A binder for this site has to cover a patch of nonpolar side chains, set on helices and bordered by charges of both signs. Burying the greasy part is favorable, but any charged group that loses its water along the way needs a new partner. The target is an HPt domain-containing protein from Rheinheimera, possibly just one domain of it, and the binder is a nanobody. All structures and binding effects described here are computed, not measured.

Target sequence: MNKGPALRPLSNRPLLTVEAISLIYGESDAGLIIDTLKQFRAEALGYVIQIDKLWRTGAFDDITRYVHSLKTMAAMVGAERMARLCQVFERQLKTRDMVEAQRSYPVFEVVWAETLAEVDKCILADGEASSDAE

Starting nanobody: QVQLVESGGGLVQAGGSLRLSCTASGRTFGITDYAWFRQAPGKEREFLATVSLADDETYYMDSVKGRFTISRDKGKNTVYLQMDSLKPEDTAVYYCTAITTSTGIRVYWGQGTQVTVSS

Numbering runs sequentially along each chain and follows no antibody scheme. Every substitution is in the nanobody, and each trial is compared with the working design, meaning the best so far.

In the starting model, the nanobody's Phe37, Ile99, Val107 and Trp109 gather around the target's Leu45 and Ile49. At the charged border, nanobody Asp33, Glu57 and Glu44 pair with target Lys38, Arg41 and Arg65: Asp33 with Arg41, Glu57 with Lys38, and Glu44 with Arg65.

The first trial changes Tyr59 to Trp in CDR2, which is predicted to weaken binding sharply. The tyrosine lies against target Lys38 and Ala42, whereas the variant has no reliable placement on the target, so its contacts cannot be read. Tryptophan keeps an aromatic face, but its wider double ring may not fit so close to a helix. Tyr59 stays.

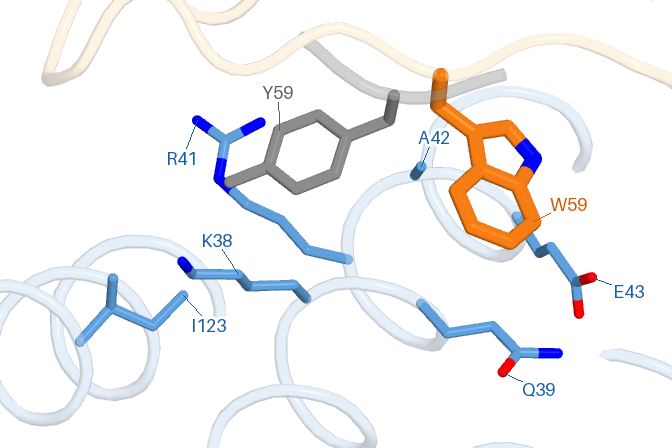
Tyr59 to Trp near target Lys38, Arg41 and Ala42, with the old side chain in gray, the new one in orange and target residues in blue. Dashes in these pictures mark polar contacts in a single prediction; the text follows the consensus of the predictions, so the two can differ.

Gly104 to Asn, in CDR3, is expected to hurt a great deal. The glycine only grazes target Glu109, and with asparagine the complex becomes uncertain. So slight a contact explains little. The loop may need a backbone shape that asparagine disfavors, or there may be little room for a side chain.

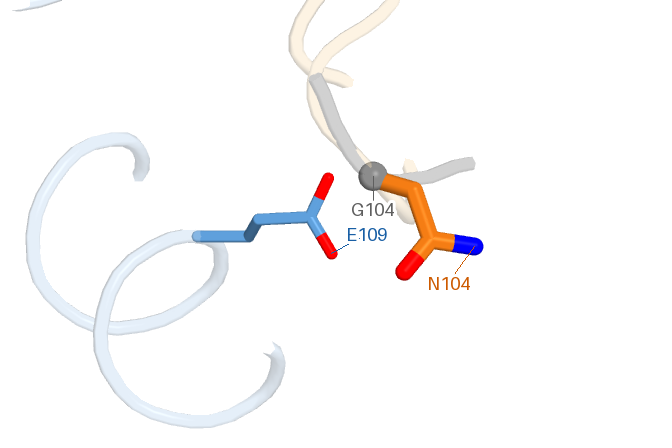
Gly104 to Asn beside target Glu109.

With Thr50 to Tyr in CDR2, the nanobody is predicted to bind far more weakly. Threonine sits against target Ala42 and Leu45, and the tyrosine variant finds no convincing way to dock. A large ring in a position already touching the helix could plausibly hold the two surfaces apart.

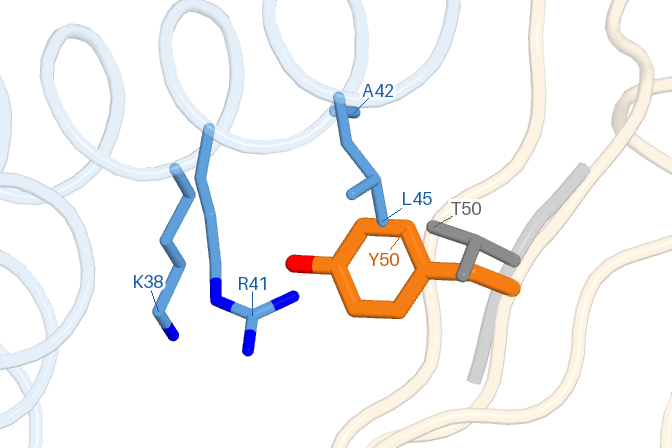
Thr50 to Tyr near target Ala42 and Leu45.

Combining Ser52 to Asn, Tyr59 to Leu and Gly104 to Asp is predicted to be severely damaging. Originally, Ser52 hydrogen-bonds to target Arg41, Tyr59 covers target Lys38 and Ala42, and Gly104 brushes target Glu109. The variant gives no dependable model. It lengthens a hydrogen-bonding group, removes a ring and puts an acid near another acid, and any of these could be responsible.

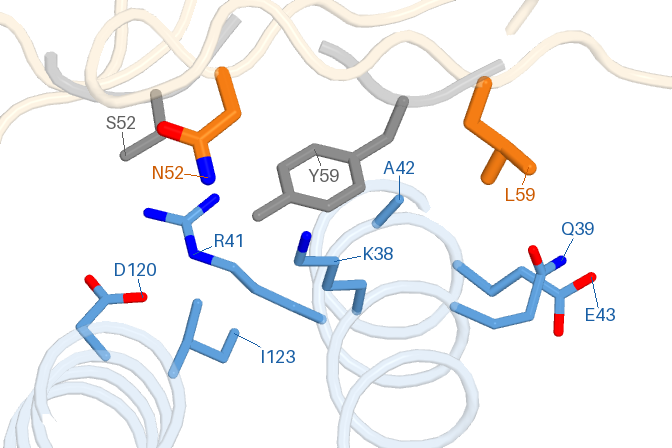
Tyr59 to Leu and Ser52 to Asn, with target Lys38, Arg41, Ala42 and Asp120.

The next trial makes Asp33 to Asn, Ile99 to Trp and Ile105 to Val, and is expected to hurt badly. Asp33 in CDR1 forms a salt bridge with target Arg41, which a neutral amide cannot keep. In CDR3, Ile99 touches target Leu45, while Ile105 rests against target Phe108, Glu109 and Trp112. With no settled arrangement for the variant, lost charge, added bulk and reduced packing cannot be told apart.

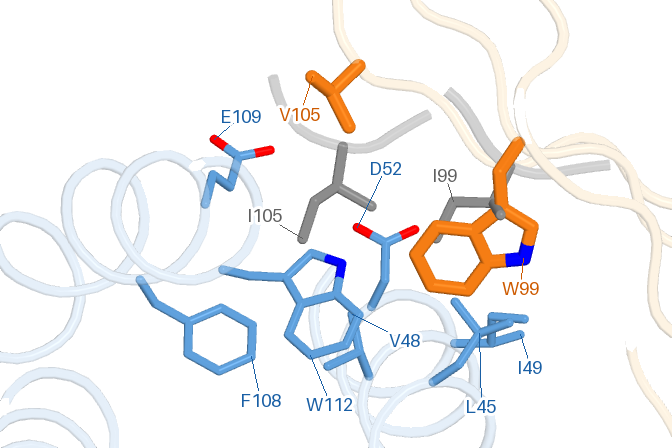
Ile105 to Val and Ile99 to Trp, overlaid on the working design's pose, near target Leu45, Ile49, Phe108 and Trp112.

Binding is predicted to weaken greatly with Thr32 to Asp, Asp33 to Ser and Val107 to Tyr. In the working design, Thr32 meets target Leu116, Asp33 pairs with target Arg41, and Val107 fits against target Ile49 and Asp52. The new interface is unresolved. Shifting the acid one position along CDR1 may trade a salt bridge for a charge beside a leucine, though the bulky tyrosine is also a suspect.

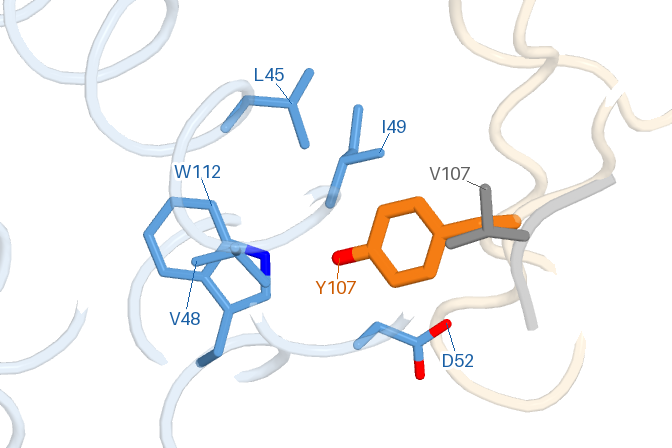
Val107 to Tyr among target Leu45, Val48, Ile49, Asp52 and Trp112.

Ser52 to Asp, on its own, is predicted to be highly damaging. The serine's hydrogen bond to target Arg41 might look ready to become a salt bridge, yet the variant has no trustworthy docking. That arginine already pairs with the nanobody's Asp33, and target Asp120 is nearby. Another carboxylate may therefore bring more repulsion and desolvation cost than attraction.

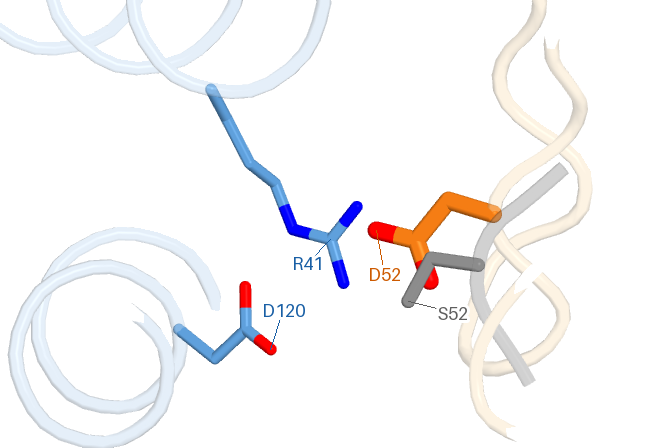
Ser52 to Asp with target Arg41 and Asp120.

A variant carrying Thr32 to Trp, Asp55 to Phe and Thr97 to Trp is predicted to bind much more weakly. Thr32 contacts target Leu116, while Asp55 in CDR2 and Thr97 in CDR3 only just reach target Ile123 and Ile49, respectively. Aromatic rings could suit such nonpolar neighbors in principle, but no clear complex emerges. Together they may demand more space than is available.

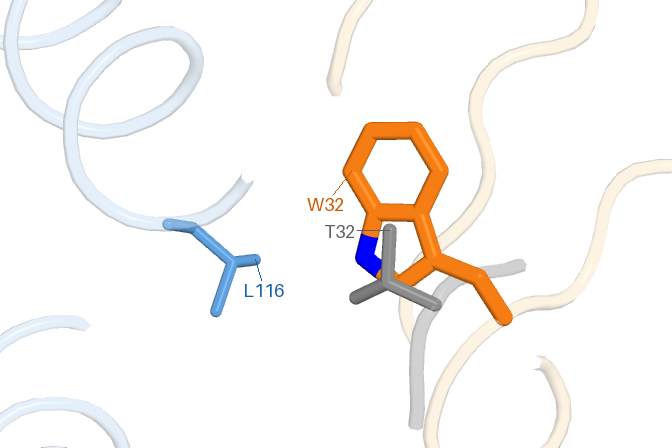
Thr32 to Trp beside target Leu116, overlaid on the working design's pose.

Changing Asp55 to Val, Ile105 to Arg and Val107 to Asn is expected to hurt severely. Asp55 has only its marginal contact with target Ile123, but Ile105 and Val107 cover nonpolar surface at target Phe108, Trp112 and Ile49. The variant cannot be placed with confidence. Making both CDR3 residues polar is a plausible cause, although the trial does not separate them from the valine at 55.

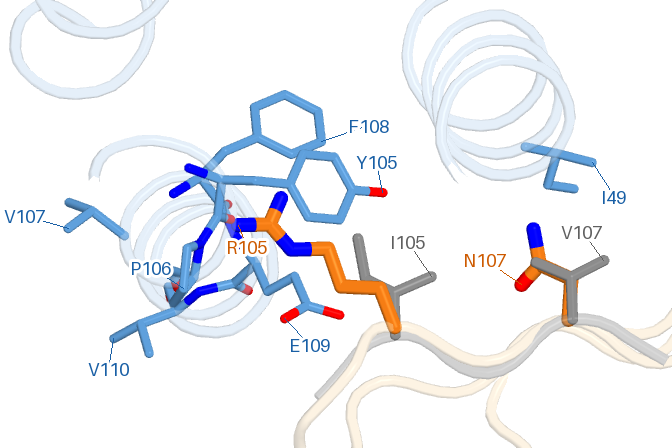
Ile105 to Arg and Val107 to Asn, overlaid on the working design's pose, near target Ile49, Phe108 and Glu109.

Ala35 to Trp, Glu57 to Val and Gly104 to Leu together are predicted to weaken binding by a wide margin. Ala35 in CDR1 and Gly104 are small residues that skim target Ile49 and Glu109, respectively, and Glu57 in CDR2 forms a salt bridge with target Lys38. Valine cannot make that bridge, and the larger side chains may crowd the interface. The modelled complex is too uncertain to say which matters.

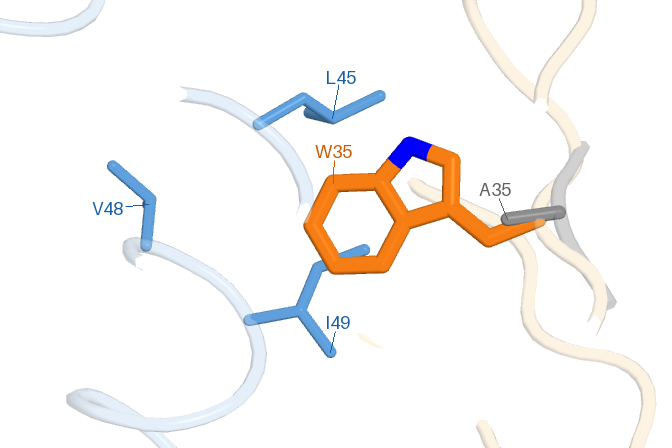
Ala35 to Trp, overlaid on the working design's pose, near target Leu45, Val48 and Ile49.

Ile105 to Asn, made alone, is predicted to be very damaging. Isoleucine lies against target Phe108, Glu109 and Trp112, and the asparagine variant has no well-defined interface. The two side chains are broadly similar in size, which points to polarity: an amide gives up water here and probably gets little back from the aromatic rings.

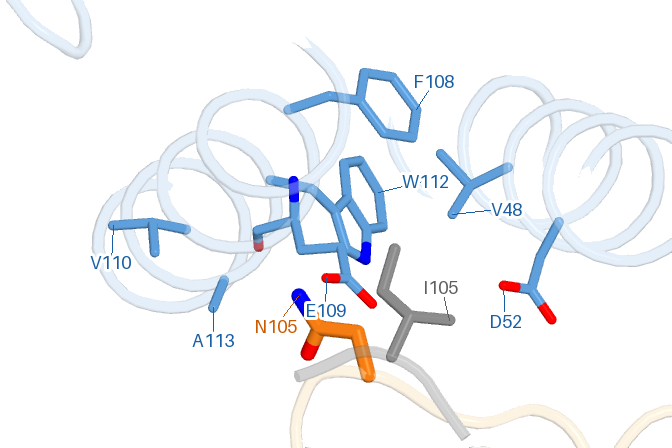
Ile105 to Asn, overlaid on the working design's pose, with target Phe108, Glu109 and Trp112.

For Ile105 to His, the prediction is much weaker binding. Histidine could conceivably stack with target Phe108 or Trp112, which the isoleucine touches, but no reliable complex supports that. Taken with the asparagine result, this suggests that the spot prefers an aliphatic side chain to a polar one, even a polar ring.

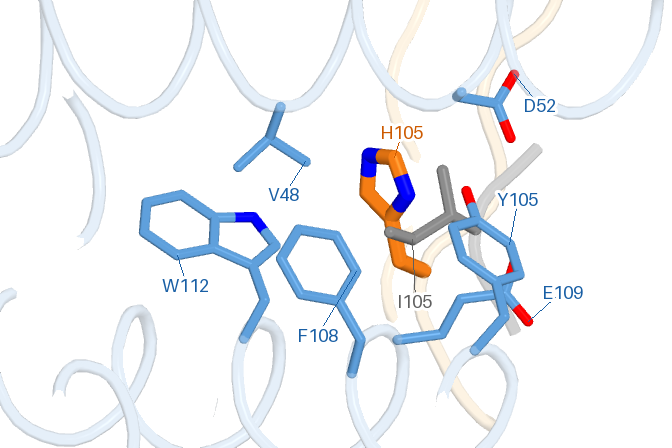
Ile105 to His near target Asp52, Phe108, Glu109 and Trp112.

The combination of Asp55 to Leu, Gly104 to Leu and Val107 to Lys is expected to hurt heavily. Asp55 and Gly104 make glancing contacts with target Ile123 and Glu109, while Val107 sits against target Ile49 and Asp52. Lysine could pair with that aspartate, but it would also bring charge beside the isoleucine. The variant's position on the target is unclear, and no one substitution can be blamed.

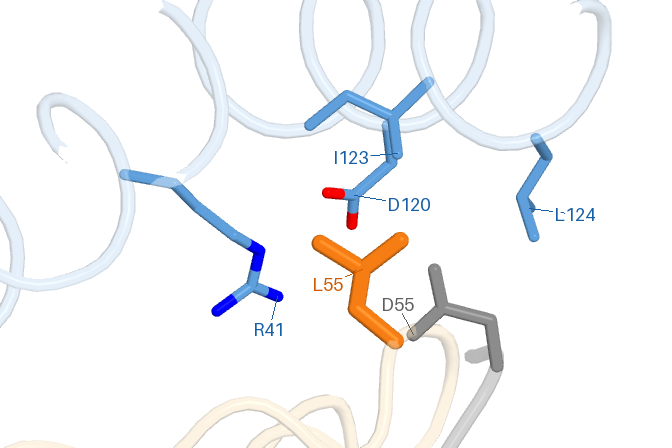
Asp55 to Leu near target Arg41, Asp120, Ile123 and Leu124.

Val107 to Arg tests a positive charge there by itself, and is predicted to weaken binding drastically. In place of valine's contacts with target Ile49 and Asp52, there is no dependable interface at all. Compact nonpolar packing seems to be worth more here than a possible salt bridge, a reading consistent with the mixed trials that contain Tyr, Asn or Lys at 107.

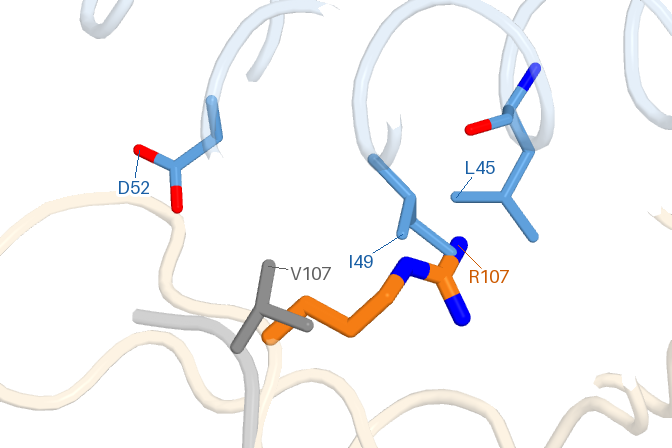
Val107 to Arg, overlaid on the working design's pose, with target Leu45, Ile49 and Asp52.

With Asp33 to Tyr, Asp55 to Asn and Thr97 to Ala, the nanobody is predicted to bind far more weakly. Asp33 pairs with target Arg41 and touches target Leu45, whereas the other two hardly reach the target. No credible docking is found for the variant. Every trial replacing Asp33 fares poorly, which suggests that its salt bridge matters, but each includes other substitutions. The working design is still the starting nanobody.

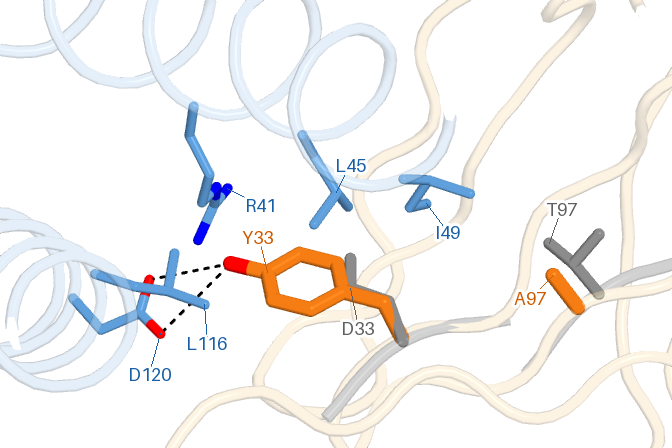
Asp33 to Tyr and Thr97 to Ala, with target Arg41, Leu45, Ile49 and Leu116.

Thr50 to Gly is predicted to strengthen binding greatly. Threonine's contacts with target Ala42 and Leu45 disappear, and glycine makes no lasting contact of its own. Its neighbors take over, with the nanobody's Tyr59 now reaching target Leu45 and its Met61 reaching target Ala42. Removing the side chain probably lets this face settle more comfortably against the helix, which also fits the poor result with tyrosine at 50. A residue can evidently touch the target and still be in the way. This variant becomes the working design.

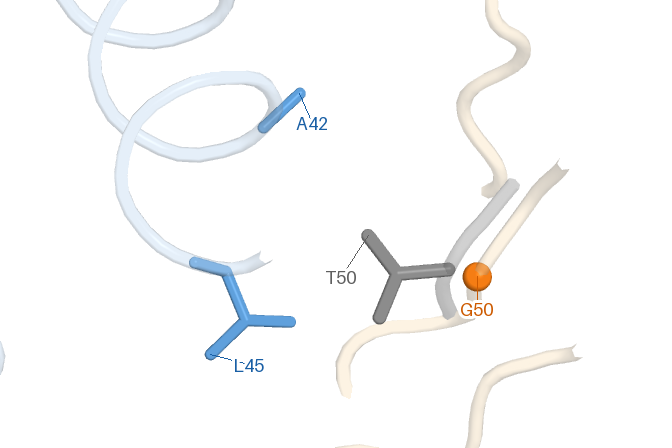
Thr50 to Gly beside target Ala42 and Leu45.

On that Gly50 background, Ala54 to Val, Gly104 to Ala and Ile105 to Leu are expected to help, by a clear though smaller margin. In CDR2, Ala54 scarcely reaches target Asp120 and Leu124, and valine makes proper contact with both. Ala104 turns glycine's light touch on target Glu109 into packing against Glu109 and Val110, so a methyl group appears to fit where the larger asparagine may not.

At 105, the working design's isoleucine contacts target Asp52, Phe108, Glu109 and Trp112, with backbone hydrogen bonds to target Arg56 and Glu109. Leucine exchanges Phe108 for Val48, keeps the other packing partners and a backbone hydrogen bond with Glu109, and loses the bond to Arg56. Nearby, the nanobody's Arg106 gains a salt bridge with target Glu109 while approaching the like charge of target Arg56, and its Thr101 picks up target Leu116. Nanobody Asp55 loses contact with target Leu124, and the new Tyr59 and Met61 contacts from the previous trial are gone as well.

Modest nonpolar adjustments seem to improve the overall fit, but the credit belongs to the set, since none is tested alone. All three are kept.

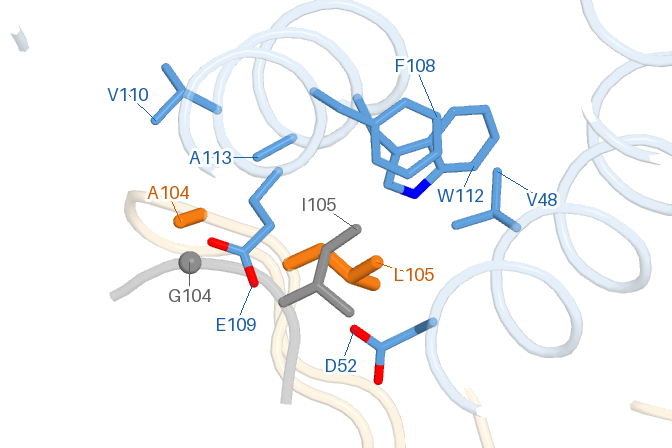
Ile105 to Leu and Gly104 to Ala, with target Val48, Asp52, Phe108, Glu109, Val110 and Trp112.

The best design overall therefore carries Gly50, Val54, Ala104 and Leu105. Its interface is modelled with confidence, and it is predicted to bind far more tightly than the starting nanobody.

Final nanobody: QVQLVESGGGLVQAGGSLRLSCTASGRTFGITDYAWFRQAPGKEREFLAGVSLVDDETYYMDSVKGRFTISRDKGKNTVYLQMDSLKPEDTAVYYCTAITTSTALRVYWGQGTQVTVSS

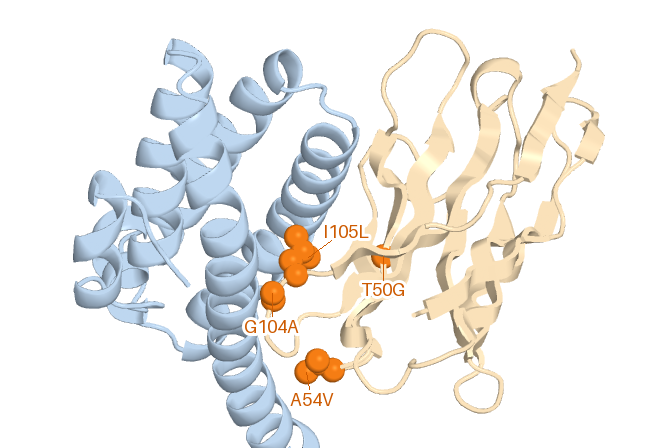
The final complex, with the target in pale blue, the nanobody in pale orange and the side chains that differ from the start as orange spheres.

For this target, the predictions favor a close-fitting nonpolar center. Nanobody Phe37, Ile99, Val107 and Trp109 cover the patch around target Leu45 and Ile49, and an aliphatic residue at 105, leucine in the best design, meets target Val48 and Trp112. Around that center they favor glycine at 50, tyrosine at 59 over target Ala42, a very small residue at 104 and, as part of the same set as Ala104 and Leu105, valine at 54 toward target Leu124.

At the border, the favored design keeps neutral Ser52 hydrogen-bonded to target Arg41. It also pairs Asp33 with target Arg41, Glu57 with target Lys38, Glu44 with target Arg65, and Arg106 with target Glu109, though none of these salt bridges is tested in isolation. The predictions argue against added bulk at 50 or 59, asparagine at 104 and polar side chains at 105. They also argue against adding a charge at 52 or 107 merely because an opposite charge lies nearby.